Target: SGNH hydrolase-type esterase domain-containing protein from unclassified Phenylobacterium.

Target sequence: MLVRFIALSALTALAAGSTGPAGGRFAPEMEAFAAQDRAAPPAPCKIVFTGSSSIRFWTTLGQDMAPMPVINRGFGGAQISDVNANFDHVVGRYKPRAVVFYAGENDLNAGEPADSVVEDFGRFMKLKTDKLGAATPVYYISLKPSRAREHQIAAQNAVNAKIKAQMRGRKDFHYIDVVPQMMGPDGHPKDLFVSDGLHMNGAGYGIWTKAVRPAMEREMKADRPACRVAKSAS

Starting binder, the first template: MPLSKEERKRRAREYAEEFLDRKPDPTMKEIFEVVIRAAKKLSGGDQPAAVDAAEDVDRAIDEEFYERRQRRRRRRR

Predicted structure:
């Protein structure tokens, strides 16, 4: 009775915990995405934009990327580990042509060391390869400077540089740098934010569109064999 | 006087309920607008507090929307 009680319960609980369902503390956000999918089922091979609030509140994303087919699956407060925990809900189920990724700003704000943030992005890339294959590309948007988090810009730049260096040579990784155009000549972030100094206004998303749209136009010209069938069906 | 974390979250839930009563199927633009407006009020215009309040209001809207959908699903079963 003694040995059986201790060993079985502990091992079962640990195994269940390590593979727990996606959408835990973000279950409301994942249900909102599921409701959108039920109302308008998306075709495969769209460009999936995922990550934190900068993606979520890109309310003009469809217009800014038109006529390229895009899906917004950003959710507020997300850290990279939250994107990873909900990978199927915010990336995998859509069978995307490409993924555009923005997260890591909240991680640093929560006190995570730069190397931990970089490691979590490495886990995202592994999830992408395991679930979607080696060829599906990820377009990483550099962590943006902001007025509310100006004291974190150096740490954000360090994460950007480390990710870019670590992913060097990968055919499934592309770096989109928004930082130079968001910094003013005085060395401070430009006036690109709503009243909280963190979330972008239309001018901020104008800069992001200028950086992201050309990369997506090039992506749409690339040969993606898995998306030939989806392209023929549309 | 800055609100405590608990009072900020309580007020955020009130904003979410009031918003969804008026707009039961809001657009993301409408959500963003109310999040920023409510956050400014909850923070008294203090920028660091506005960032925290925006997160609280945004999450409260998604939580309330989810709860309303679950209530509708249970009634249909």

Nothing here was tested at the bench; the structures and all effects on binding are a model's predictions.

### Trial 1: Phe32→Glu and Ala54→Ser

Phe32, on the binder's second helix, packed against Phe57, Val194 and His199 of the target. Ala54, on the third helix, made only marginal contact with Asp196 and His199. Against the target, the double mutant was predicted to perform far worse than the template, which was kept. Glu32 still reached Phe57 but lost Val194 and His199, while Ser54 touched the same residues as before. A likely reason is that a charged side chain was a poor replacement for an aromatic one in a largely nonpolar contact.

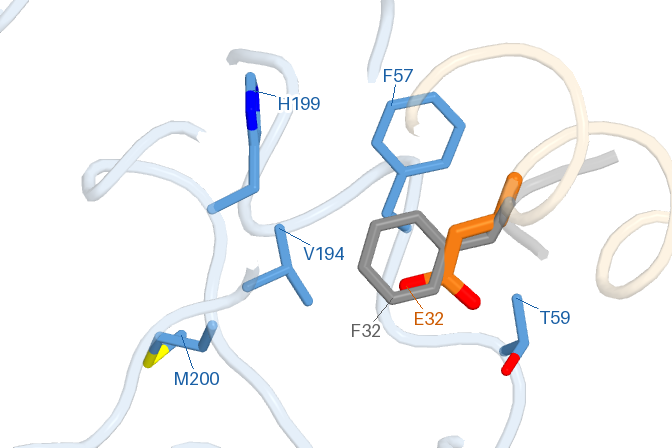
Phe32→Glu, with the old side chain in gray, the new one in orange and target residues, including Phe57, Val194 and His199, in blue. Each close-up shows one of several predicted models, with close polar atoms joined by dashes; the text follows the consensus of the predictions, so the two can differ.

### Trial 2: Met28→Tyr and Arg59→Gln

Met28, on helix 2, packed on the target's Arg56 and Phe57. Arg59, on helix 3, hydrogen-bonded to the backbone of Arg25, packed on Phe26 and formed a salt bridge with Glu29. Together, the two changes seemed to diminish predicted affinity by a large margin, and neither was carried forward. Tyr28 gained a hydrogen bond to the target's Gln36 but lost Phe57. Gln59 kept only faint contact with Arg25 and Glu29, and the binder's Gln47 newly packed on Ala148. Neutral Gln cannot form a salt bridge, which may explain part of the loss.

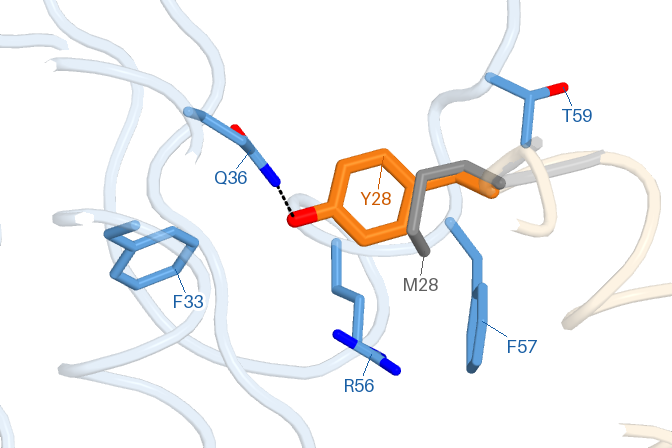
Met28→Tyr beside target residues Gln36, Arg56 and Phe57.

### Trial 3: Lys40→Leu and Gln70→Met

Both residues were peripheral: Lys40, on helix 2, lightly touched the target's Ser195, and Gln70, on helix 3, lightly touched Glu31. Predicted binding to the target, given both changes, dropped sharply, so the template stayed in place. Leu40 packed more fully on Ser195, and Met28 gained Thr59, but Met70 had no lasting contact. Elsewhere, Val51 lost Asp196 and Arg73 lost its salt bridge with Glu31. Those distant losses may have outweighed the small local gains, though the contacts do not show why they occurred.

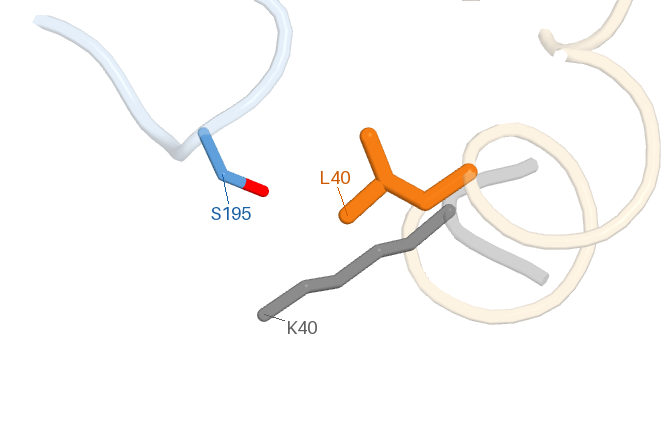
Lys40→Leu beside the target's Ser195.

### Trial 4: Asp58→Met and Arg69→Ala

Asp58, on helix 3, packed on the target's Arg56 and Phe57 and formed a salt bridge with Arg56. Arg69, further along the helix, paired with Glu31 but also lay near the like-charged Arg38. The pair of changes yielded a binder that, compared to the template, was predicted to grip the target much less firmly; both were dropped. The model could not place this mutant reliably, so its new contacts cannot be read. Loss of the negative charge facing Arg56 is a plausible contributor.

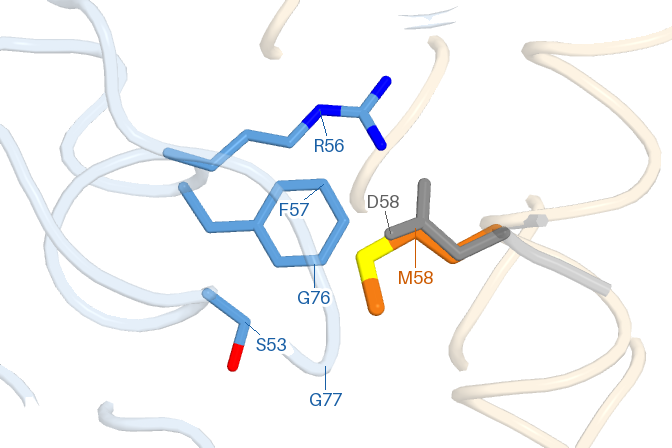
Asp58→Met beside target residues Arg56, Phe57 and Gly76.

### Trial 5: Asp58→Ala and Glu63→Asp

Asp58 was again replaced, this time by a small, neutral residue. Glu63, also on helix 3, packed on the target's Pro28 and was shortened to Asp with its charge kept. In the double mutant, the binder's predicted hold on the target was far weaker, and the template was retained. Once more the binding arrangement was too uncertain for new contacts to be assigned. Ala, like Met, could not pair with Arg56, which fits the result without separating it from the change at position 63.

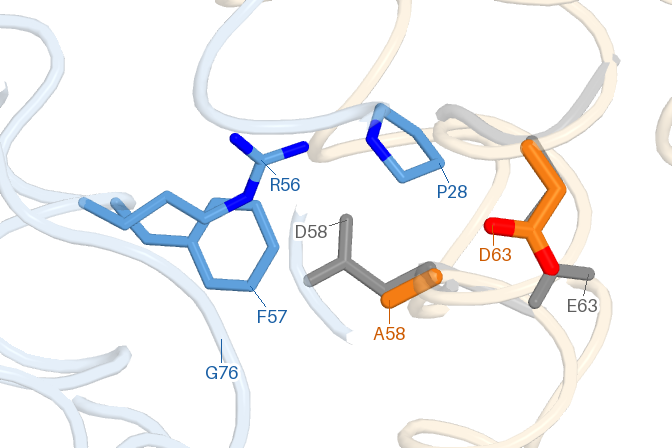
Asp58→Ala and Glu63→Asp, with the variant laid onto the earlier design's pose, near target residues Pro28, Arg56 and Phe57.

### Trial 6: Lys29→Phe and Arg73→Glu

Lys29, on helix 2, packed on the target's Thr59. Arg73, near the end of helix 3, formed a salt bridge with Glu31 and lay close to Arg38. Against the target, this mutant was predicted to perform far worse than the template, which did not change. Phe29 kept the contact with Thr59, whereas Glu73 now faced Glu31 with the same charge. Arg69 gained packing on Glu31. Replacing attraction with repulsion at Glu31 probably hurt, although the share due to Phe29 is unknown.

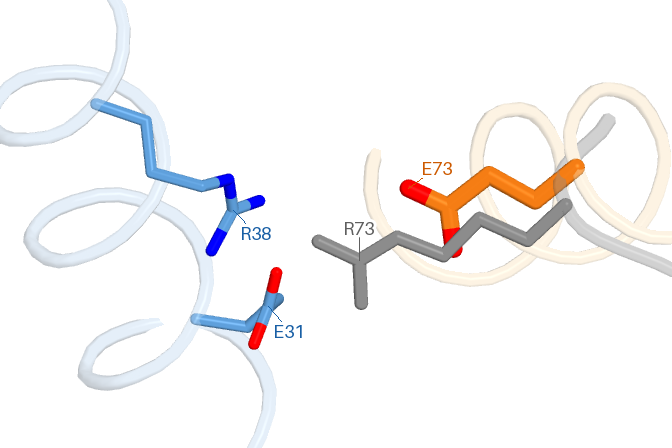
Arg73→Glu beside target residues Glu31 and Arg38.

### Trial 7: Gln47→Ile and Val51→Asn

These helix 3 residues both lay against a target loop: Gln47 packed on Asp196, and Val51 on Asp196 and Leu198. The two changes together seemed to diminish predicted affinity greatly, and the template stood. Ile47 moved its packing to Ala148, and Asn51 kept Leu198, so neither residue still packed on Asp196. Met28 gained Thr59, while Arg59 came near the like-charged Arg25. One possible reason is a mismatch in polarity, with a nonpolar residue replacing Gln near Asp196 and a polar one replacing Val beside Leu198.

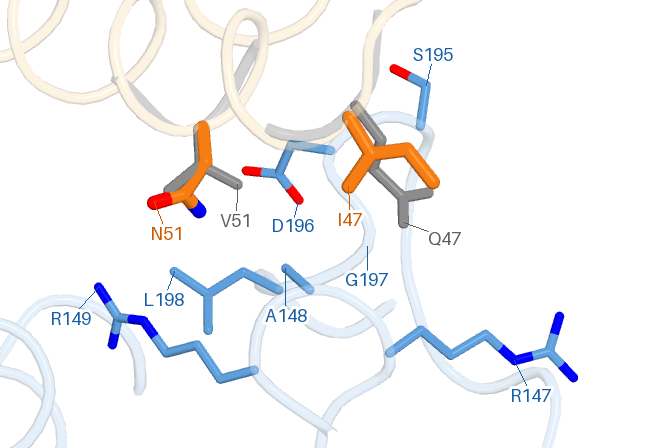
Gln47→Ile and Val51→Asn near target residues Ala148, Asp196 and Leu198.

### Trial 8: Asp58→Lys and Arg69→Glu

Here both charges were reversed, at the position that paired with the target's Arg56 and at one of those that paired with Glu31. Predicted binding, given the two changes, fell steeply, and neither entered the template. No dependable placement emerged, so the new contacts remain unknown. On charge alone, Lys58 would be expected to repel Arg56 and Glu69 to repel Glu31, but the trial cannot divide the effect between them.

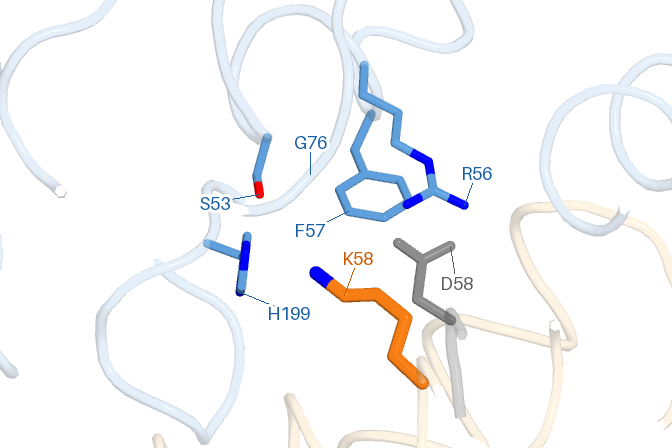
Asp58→Lys beside target residues Arg56, Phe57 and Gly76.

### Trial 9: Gln47→Tyr and Asp62→Tyr

Gln47 packed on the target's Asp196. Asp62, also on helix 3, packed on Glu29 despite their like charges and formed a salt bridge with Arg56. The double mutant yielded a binder that, compared to the template, was predicted to grip the target less firmly, and the template was kept. Tyr47 touched Arg147, Ala148, Asp196 and Gly197; Tyr62 reached Phe5, Glu29 and Arg56, with a hydrogen bond to Arg56. However, the binder shifted, and Glu63 lost Pro28 while Arg73 lost Glu31. The bulk of two added aromatic rings may have forced that shift.

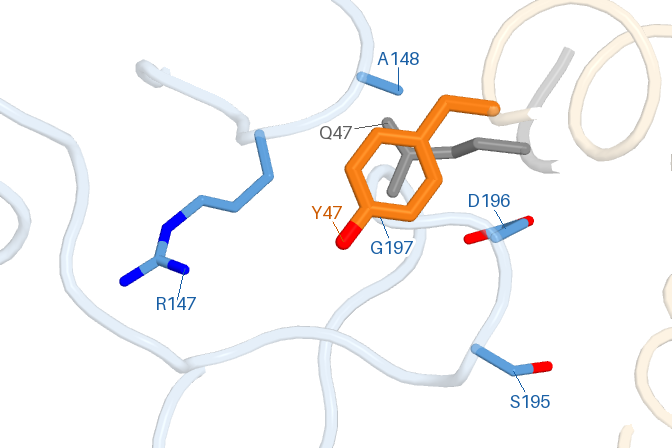
Gln47→Tyr among target residues Arg147, Ala148, Asp196 and Gly197.

### Trial 10: Phe32→Asp and Gln47→Glu

Phe32 again gave up its aromatic ring, which had packed on Phe57, Val194 and His199, this time for a short acidic side chain. Gln47, packed on Asp196, became its charged counterpart. In this mutant, the binder's hold on the target was predicted to be much weaker, so neither change was kept. The model gave no trustworthy view of the new contacts. A charge in place of Phe32 and a second negative charge near Asp196 would both be expected to be unfavorable.

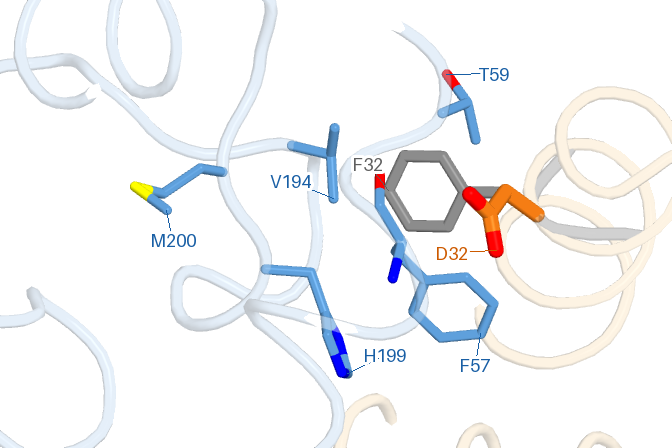
Phe32→Asp, with the variant laid onto the earlier design's pose, near target residues Phe57, Val194 and His199.

### Trial 11: Ala50→Arg and Tyr66→Phe

Ala50 packed on the target's Asp196, and Tyr66, lower on helix 3, packed on Pro28 and Glu31. Against the target, the double mutant was predicted to perform worse than the template, which remained unchanged. Arg50 kept Asp196 and added a hydrogen bond to the backbone of Ser195. Phe66 kept both of its contacts, and Gln47 gained packing on Ala148 and a hydrogen bond to the backbone of Asp196. These contacts do not explain the decline.

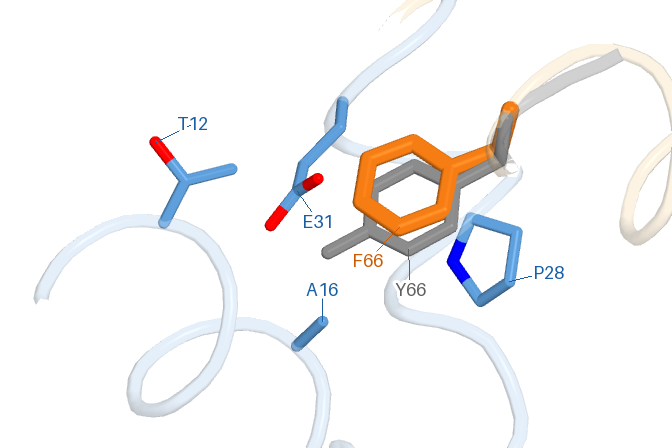
Tyr66→Phe, with the old binder laid onto the new pose, beside target residues Pro28 and Glu31.

### Trial 12: Ile36→Thr and Tyr66→Glu

Ile36, on helix 2, packed on the target's Val194, while Tyr66 packed on Pro28 and Glu31. Together, the changes seemed to diminish predicted affinity strongly, and both were set aside. Thr36 still touched Val194, but Glu66 lost Pro28 and faced the like-charged Glu31. Arg73 also lost its salt bridge with Glu31. Repulsion between the two acids is a reasonable partial explanation.

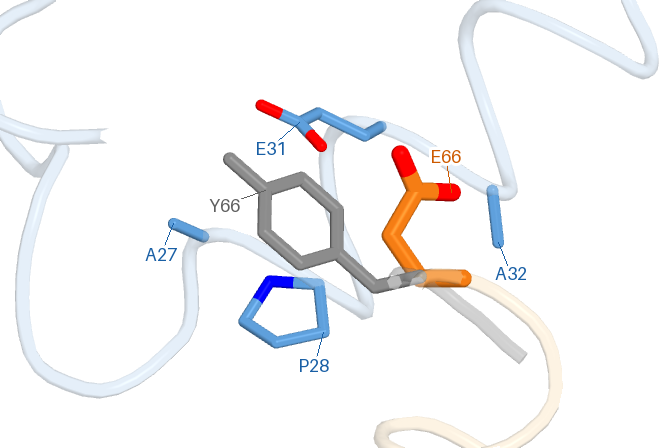
Tyr66→Glu beside target residues Pro28 and Glu31.

### Trial 13: Phe32→Met and Glu55→Ile

This time Phe32 was replaced by a nonpolar residue without a ring. Glu55, on helix 3, only grazed the target's Gly77. Predicted binding, given both changes, dropped by a wide margin, and the template was retained. Met32 kept Phe57 but lost Val194 and His199, even as Ile55 packed on Gly77 and Met28 gained Thr59. Arg73 lost its contacts with Glu31 and Arg38. Met may not have filled the space of the aromatic ring, though the partner change clouds that reading.

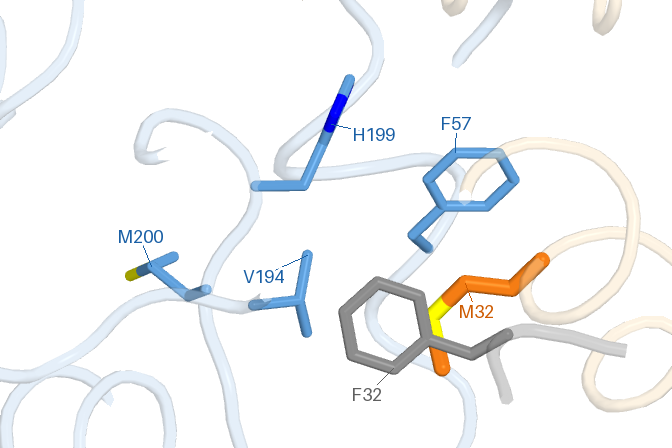
Phe32→Met near target residues Phe57, Val194 and His199.

### Trial 14: Glu55→Arg and Arg73→Gln

Glu55 made slight contact with Gly77, and Arg73 formed its salt bridge with Glu31 near Arg38. The two changes yielded a binder that, compared to the template, was predicted to grip the target less firmly; neither was adopted. Arg55 gained a salt bridge with Glu29, a hydrogen bond to the backbone of Gly76 and packing on Gly76 and Gly77. Asp62 also gained Pro28, but Gln73 made no steady contact. The lost charge pairing at Glu31 may have mattered more than the gains.

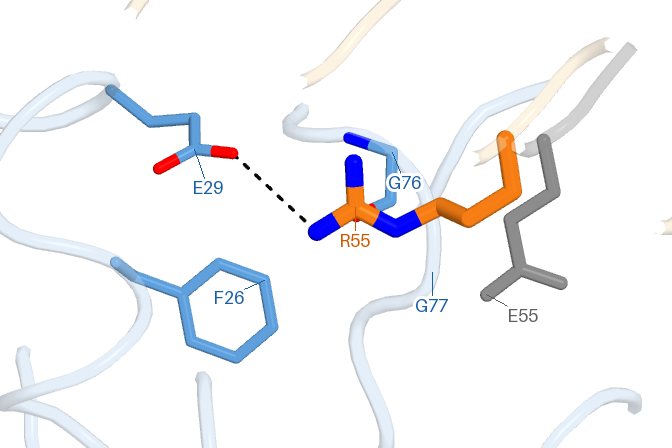
Glu55→Arg beside target residues Glu29, Gly76 and Gly77.

### Trial 15: Thr27→Ser and Arg69→Gln

Thr27, in a loop, had no steady contact with the target, while Arg69 paired with Glu31 near Arg38. In the double mutant, the binder's predicted hold on the target was about unchanged, and the template was left as it was. Ser27 and Gln69 both lacked steady contacts, and Arg59 came near Arg25. Arg73 still paired with Glu31, which may have made the charge at position 69 dispensable.

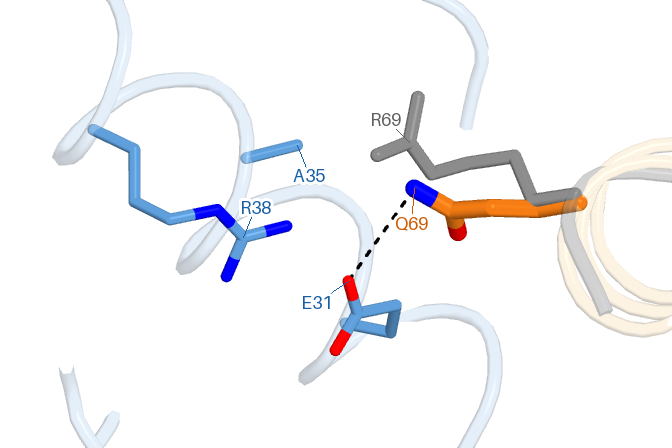
Arg69→Gln, with the old binder laid onto the new pose, near target residues Glu31 and Arg38.

### Trial 16: Lys29→Glu and Glu63→Arg

Lys29 packed on the target's Thr59, and Glu63 on Pro28; both changes reversed a charge. Against the target, this mutant was predicted to perform better than the template, so Glu29 and Arg63 were carried forward together. Each new side chain kept its predecessor's packing partner, and Arg59 came close to Arg25. The listed contacts do not account for the gain, nor do they show which change supplied it.

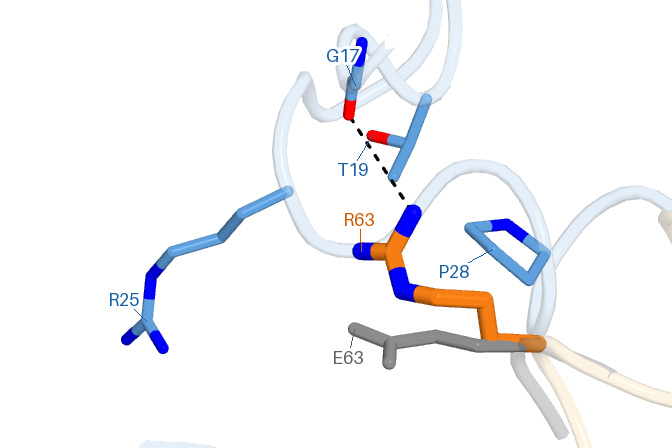
Glu63→Arg beside target residues Arg25 and Pro28.

### Trial 17: Met28→Ile and Asp62→Val

On the new template, Met28 packed on the target's Arg56 and Phe57, while Asp62 packed on the like-charged Glu29 and paired with Arg56. These changes together seemed to enhance predicted affinity, and both joined the template. Ile28 kept its contacts and added Thr59; Val62 packed on Pro28 and Glu29. Gln47 gained Ala148, while the binder's Val35 lost Phe57. Removing a negative charge near Glu29 with a compact nonpolar residue may have helped, even at the cost of a salt bridge.

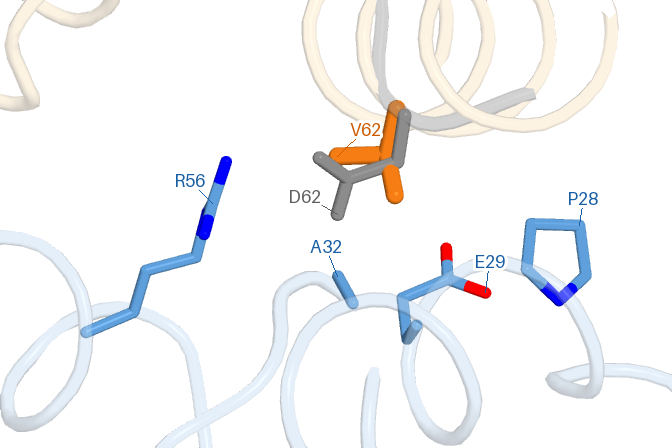
Asp62→Val beside target residues Pro28, Glu29 and Arg56.

### Overall best

The mutant from trial 17 was the overall best, predicted to bind far better than the starting binder. It carried Met28→Ile, Lys29→Glu, Asp62→Val and Glu63→Arg.

Final binder: MPLSKEERKRRAREYAEEFLDRKPDPTIEEIFEVVIRAAKKLSGGDQPAAVDAAEDVDRAIVREFYERRQRRRRRRR

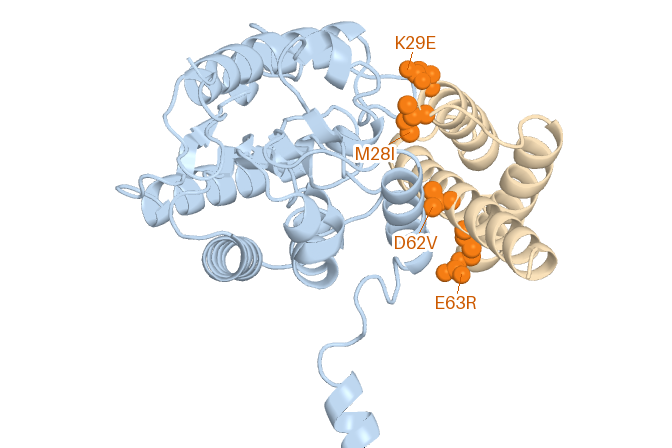
The whole final complex, with the target in pale blue, the binder in pale orange and the side chains that differ from the start as orange spheres.

### What this target wants from a binder

The predictions favored an aromatic residue at position 32, against the target's Phe57, Val194 and His199. Glu, Asp and Met all fared far worse there, though always alongside another change. They also favored Asp at 58, opposite Arg56; Met, Ala and Lys each accompanied a large loss. Arg at 59 and 73 suited Glu29 and Glu31, while Arg69 appeared replaceable by Gln. Acidic residues facing Glu31 are best avoided.

At 28 and 62, compact nonpolar residues were favored as a pair, whereas Tyr at either position came with a loss. Glu29 and Arg63 were likewise favored only as a pair. Near Asp196, keeping Gln47, Ala50 and Val51 was the safer choice, and Tyr66 was best left alone beside Pro28 and Glu31. Added contacts were no guarantee of a gain: Tyr47 and Arg55 both made more of them in mutants predicted to bind worse.